Fitting a minibinder to a greasy site on an NTF2 family protein

The chemical problem at this site was how to cover a largely nonpolar surface while satisfying the polar groups scattered through it. Leucine, isoleucine and valine side chains lay beside an alanine-rich loop, with histidines, serines, an aspartate and an arginine close by. The target was a nuclear transport factor 2 family protein from an Acidimicrobiaceae bacterium, possibly just one domain of it.

Target sequence: MDDSTPSAHRSPDADWLAIVRLTHDYCWAIDTRKWEALRNVFHPDVDADLAAGAPVHGVEAVIDLISSVLGGLDASQHMVNTHQISIDGNTATGRCSVLAQHVRRGTEGGSKFLFAGWYDDEYRYGPHGWRITRRRIVPKWTDGNRAVISG

Starting 67-residue binder: NEKEKKKKQMKRLIKIMMRILKRLGEKNPEAAKMVKEAEKIMKDSKDPVDDPDLIRLLKKFAFLFIF

Here is the predicted structure of the unmutated complex.
Amino acid sequence: MDDSTPSAHRSPDADWLAIVRLTHDYCWAIDTRKWEALRNVFHPDVDADLAAGAPVHGVEAVIDLISSVLGGLDASQHMVNTHQISIDGNTATGRCSVLAQHVRRGTEGGSKFLFAGWYDDEYRYGPHGWRITRRRIVPKWTDGNRAVISG
Amino acid sequence: NEKEKKKKQMKRLIKIMMRILKRLGEKNPEAAKMVKEAEKIMKDSKDPVDDPDLIRLLKKFAFLFIF
């Protein structure tokens, strides 16, 4: 609960783990429907390309979009792995693989939609720790019924 | 109250999605067609945030997003 302590213990390994935790916090925020927790993941001025080909600017806009699109699902489960992170002082770049399952019961054509791809991210260290400043979602393959997302 | 909160959230969502859709429409004729349709609904509707045709259109657009 006290955020003032972590800043005193910066090292490359500690920064790496903090950034990995940040990407895990993203998954938990969405999958537990704690949308407001995304403010602890994304920088307020984040730029996010959420696979629409045009970036969304600002954490509040990102939260509104994610919660509106995914909020009606019966379940979601985001898994991220295989992190590659390059840290340069108070900035970092990285990527991680993602598998995200989505469930909406009663959808014509099937109740599940699986997305697989990458997150390409930029990070910045600030007064409250590391935050994502830029995210680009890179889709690679899907399975199931994409209508699950649209409802 | 909950109804008023949901209405404010929907207003913000509509603004965000229209901004994205307009930008996509600069390069994509189908998105441009959706922009024109959405703008007509918003102009003609008494209460766009509760308009089922606008909601249906925005759901089709939301189909393009992955998180």

All structures and outcomes here were computed, and none was checked by experiment.

The binder's first helix lay against target residues A54, V56, A61, D64, L65 and S68, with a salt bridge from binder R12 to D64. Its third helix met target R146 and S150, and its tail, positions 65 to 67, reached in around target L50. Each variant was made from the best design so far and compared with it. Substitutions always refer to the binder.

The first variant combined I20N and L24I in the first helix, where I20 had touched target V56 and L24 target A54. The pair was predicted to be tolerated, without a gain, and was not kept. The model gave no reliable placement for it, so the new contacts were unknown.

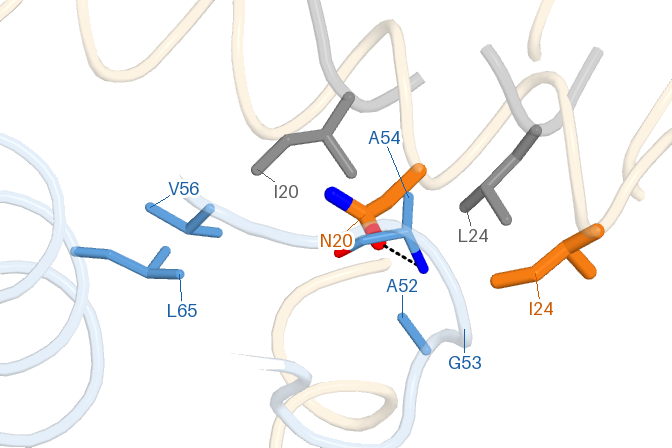
I20N and L24I near target A52, G53, A54, V56 and L65, with old side chains gray, new ones orange and target residues blue. Dashes in these pictures mark polar contacts in a single prediction; some don't hold up in repeat predictions, and the text doesn't count them.

K59R changed a third-helix lysine that only grazed target S150. Predicted binding was about the same, and the lysine stayed. Arginine also just brushed S150, so trading one long cation for another at the margin probably mattered little.

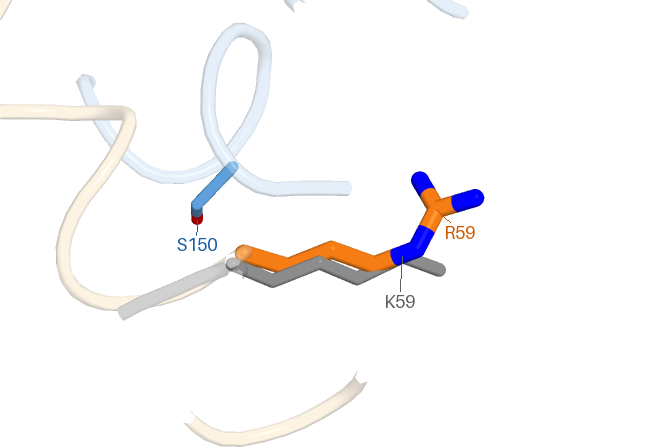
K59R beside target S150.

L13I and F65Q came together. L13 had rested on target L65 and S68, and F65, in the tail, on target L50 and L65. This variant was less likely to bind, by the model, and its pose was uncertain. A polar amide between two leucines was a plausible cause, but the two substitutions were not separated.

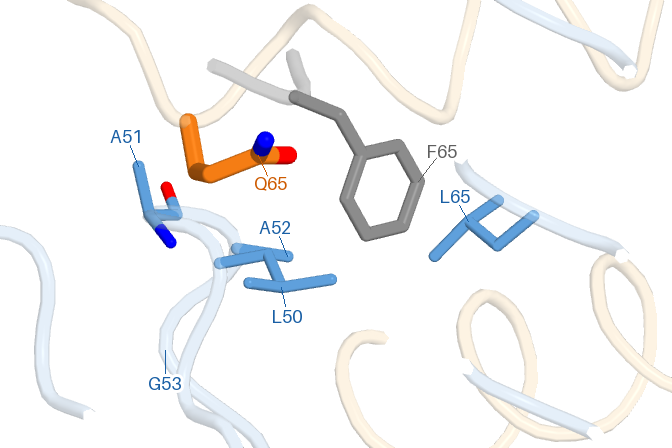
F65Q near target L50, A51, A52, G53 and L65, with the variant laid onto the earlier design's pose.

L24W put a large ring in place of the leucine against target A54. Affinity was expected to stay about level, and the substitution was not adopted. No dependable pose emerged to show where the ring went.

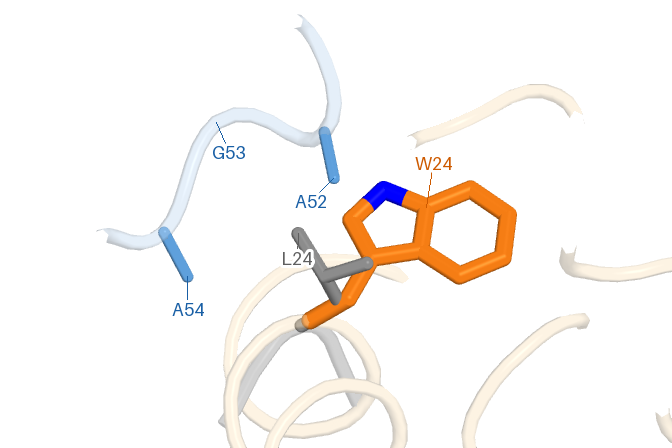
L24W near target A52, G53 and A54, superimposed on the earlier design's pose.

I66Y altered a tail residue that lay against target F115, I137 and P139 and shared a backbone hydrogen bond with target L50. It was predicted to be advantageous and became the best design so far. Tyrosine kept the backbone bond and the contacts with F115 and P139, left I137, reached target A51, T142 and R146, and hydrogen-bonded to R146. The ring probably covered this patch more fully than isoleucine had. Next door, the backbone of binder F67 traded its bonds to target Y26 and Y119 for one to H102.

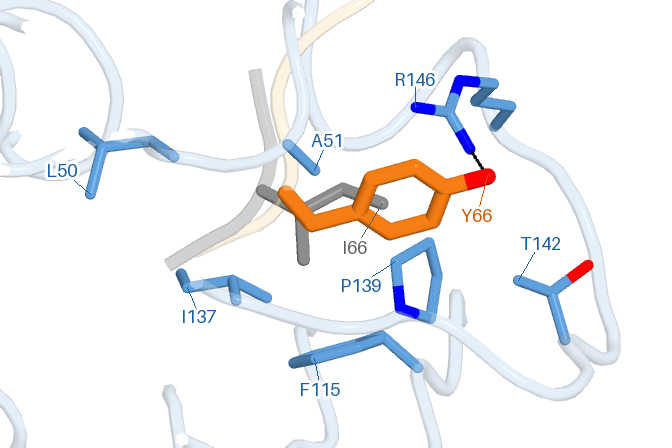
I66Y among target L50, A51, F115, I137, P139, T142 and R146.

F65Y added a hydroxyl to the ring that now sat against target L50, A52 and L65, its backbone bonded to target R146. The model made this variant far less likely to bind and could not place it with confidence. The hydroxyl may have been too bulky or lacked a partner in these nonpolar surroundings, which would also fit the earlier loss with glutamine.

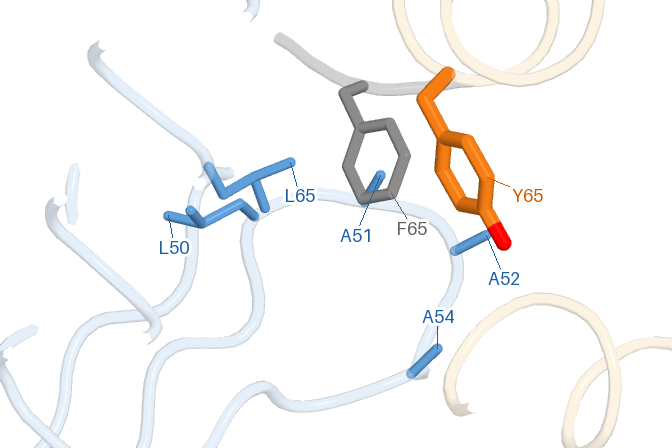
F65Y near target L50, A51, A52, A54 and L65.

R23Y replaced a first-helix arginine that barely reached target A54 and P55. It was expected to reduce affinity and was dropped. With no trustworthy pose, the contacts offered no explanation.

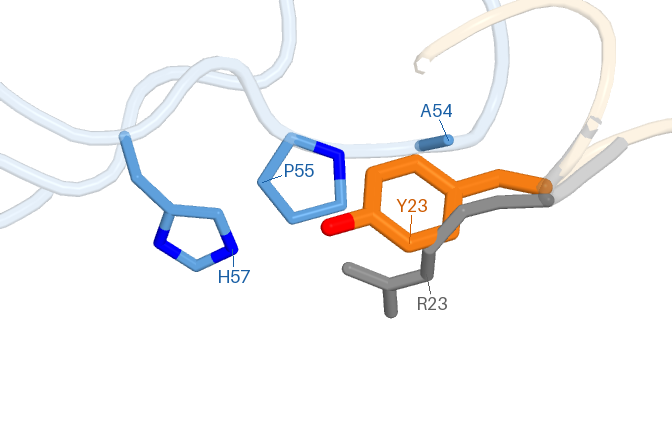
R23Y near target A54, P55 and H57, laid onto the earlier design's pose.

F67I changed the binder's C-terminal residue, whose ring touched target L50, L65, I66, V69, L70 and I149 while its backbone bonded to target H78 and H102. The variant was predicted to bind far more tightly and was carried forward. Isoleucine kept both bonds and the packing on L50, I66, V69 and L70, but no longer touched L65 or I149. Since it did better while touching less, a compact branched side chain probably fitted this aliphatic pocket with less strain.

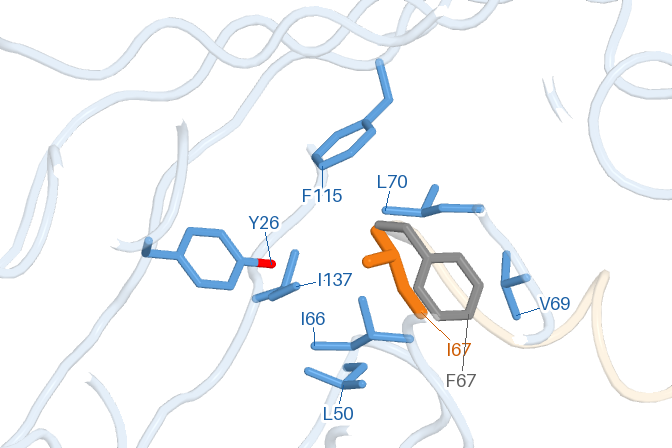
F67I among target Y26, L50, I66, V69, L70, F115 and I137.

The next variant carried I16V, F63E and L64A. I16 had touched target A61, F63 had lain on target S150 with a backbone bond to R146, and L64 had covered target A52. Together they were predicted to be damaging. Valine met target D64 and L65 instead, glutamate added a hydrogen bond to S150, and alanine only skimmed target L50 and A51. Lost cover on the alanine-rich loop may have been the cost, though L64A was never tested alone.

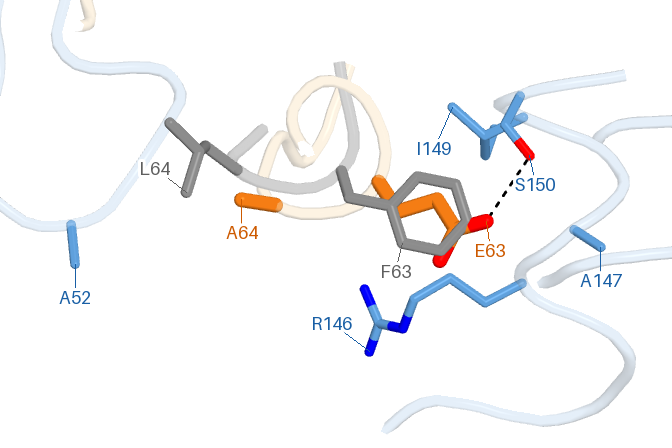
F63E and L64A near target A52, R146, A147, I149 and S150.

I20V and R23Q changed first-helix residues resting on target V56 and A54, respectively. Binding was predicted to be weaker, so the pair was set aside. Glutamine stayed on A54 and bonded to the backbone of target P55, but valine met A54 rather than V56, and binder F65 lost its backbone bond to target R146. The shorter residue at position 20 may have let the binder settle less well.

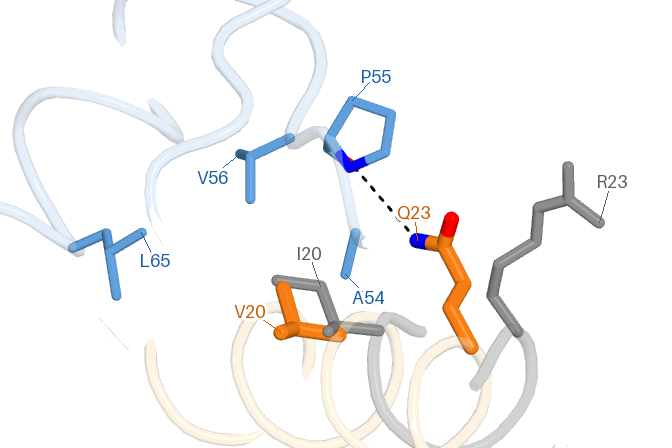
I20V and R23Q beside target A54, P55, V56 and L65.

R23Q was then paired with A62K. R23 lay on target A54, and A62, in the third helix, scarcely touched target V69 and I149. This variant was more likely to bind, by the model, and both substitutions were kept. Glutamine held the A54 contact, while lysine stretched along target S68 and V69 and hydrogen-bonded to the S68 backbone. Those new contacts made lysine the likelier contributor, although it was not isolated.

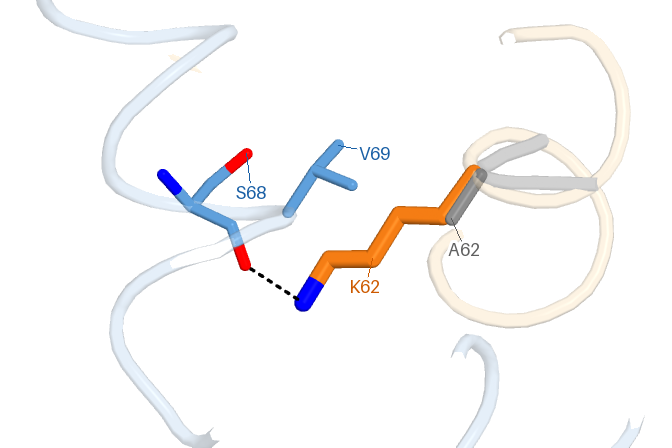
A62K beside target S68 and V69.

I16V, on its own this time, shortened the side chain against target A61. It was predicted to be tolerated but brought no advantage, so isoleucine stayed. Valine touched target D64, binder R19 formed a salt bridge to D64, and binder I20 gained target A61 and L65, while binder Q23 and L24 lost contacts with the loop. The first helix seemed able to trade contacts about evenly.

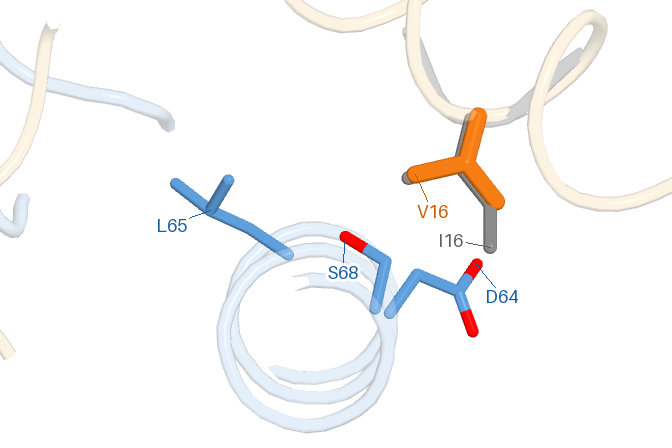
I16V near target D64, L65 and S68, with the old binder laid onto the new pose.

I20V, Q23I and L64Q replaced residues touching target V56, A54 and A52, respectively. The combination was expected to reduce affinity sharply, and no reliable pose was found. All three sat on the same target loop, so disturbed packing there was a reasonable guess, but no single substitution could be blamed.

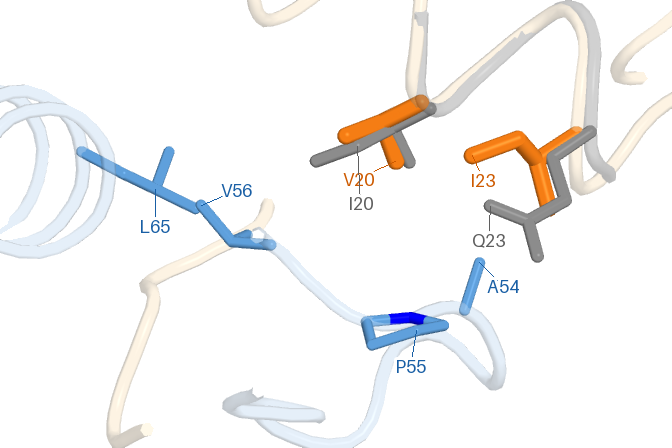
Q23I and I20V near target A54, P55, V56 and L65, superimposed on the earlier design's pose.

F63E, F65L and Y66F were made together. F63 had lain on target R146 and S150, F65 on target L50, A52 and L65, and Y66 on target A51, F113, F115, P139, T142 and R146. The set was expected to enhance affinity and became the best design so far. Glutamate kept the packing and the backbone bond to R146 and added a hydrogen bond to S150, with a charge that may have suited the nearby arginine. Leucine touched target A51 and L65, keeping position 65 nonpolar. Phenylalanine retained the backbone bond to L50 and sat against target A52, F115, I137 and P139. Binder I67 lost its bond to target H78, and the net gain could not be assigned to one substitution.

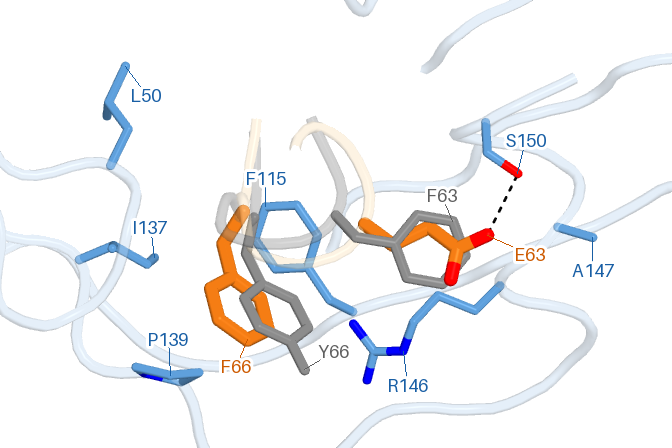
Y66F and F63E near target L50, F115, I137, P139, R146, A147 and S150.

F66Y restored the hydroxyl on that ring against target A52, F115, I137 and P139. Predicted affinity was essentially unchanged, and phenylalanine was retained. Tyrosine made the same contacts, suggesting that the ring mattered more than the hydroxyl, and that the preceding gain owed more to positions 63 and 65.

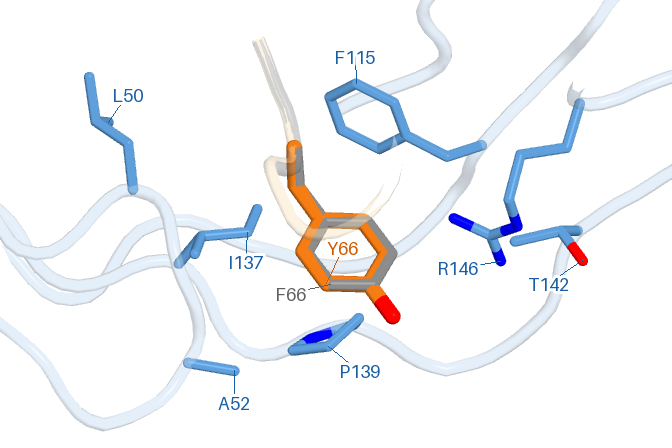
F66Y among target L50, A52, F115, I137, P139, T142 and R146.

Another variant joined I16V, M34L and F66Y. I16 touched target A61 and L65, M34 in the second helix had no steady target contact, and F66 sat as before. It was predicted to bind more weakly and was discarded. Valine shifted to target V56, leucine stayed off the target, and tyrosine matched phenylalanine's contacts. I16V and F66Y had each been neutral alone, the former in an earlier design, so M34L or the combination may have been responsible. The contacts did not settle it.

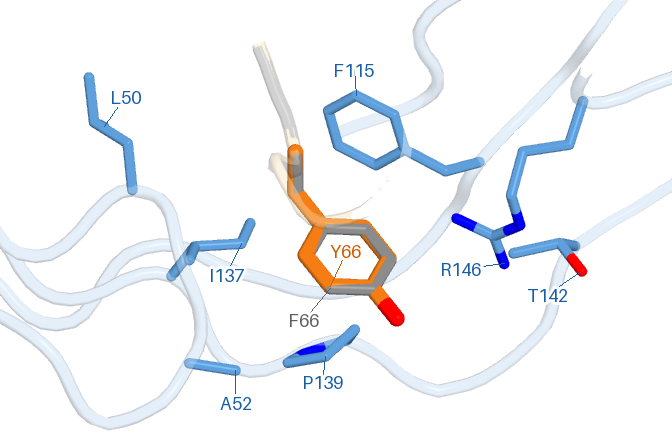
F66Y in the triple variant, near target L50, A52, F115, I137, P139, T142 and R146.

The best design overall differed from the start by R23Q, A62K, F63E, F65L, I66F and F67I. It was predicted to bind far more tightly than the start, with a confidently modelled interface.

Final sequence: NEKEKKKKQMKRLIKIMMRILKQLGEKNPEAAKMVKEAEKIMKDSKDPVDDPDLIRLLKKFKELLFI

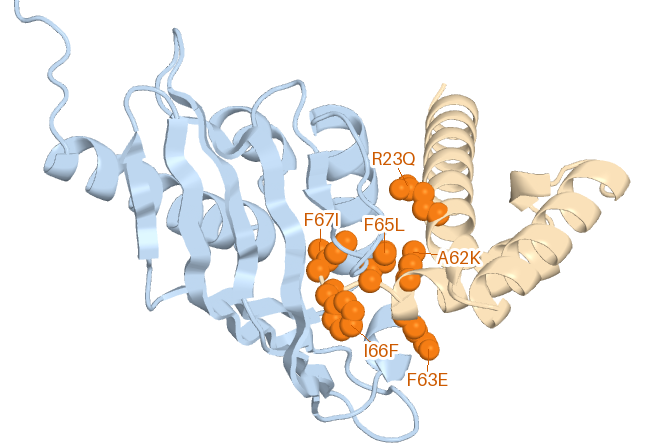
The whole final complex, with the target pale blue, the binder pale orange and side chains that differ from the start as orange spheres.

The predictions favored, above all, a well-fitted nonpolar tail: isoleucine over phenylalanine at binder position 67, among target L50, I66, V69 and L70; an aromatic ring at 66, against target F115 and P139, with its backbone bonded to target L50; and leucine or phenylalanine at 65, against target L65. At the rim they favored long polar side chains, with lysine at 62 by target S68, glutamate at 63 by target R146 and S150, and glutamine at 23 by target A54 and P55, though each was supported only in combination. Binder L13, I16 and I20 supplied nonpolar packing along the first helix, beside the salt bridge from R12 to target D64. The clearest things to avoid were tyrosine at 65 or 23. Glutamine at 65, valine at 20 and loss of leucine at 64 also appeared only in variants predicted to be weaker, but always alongside other substitutions.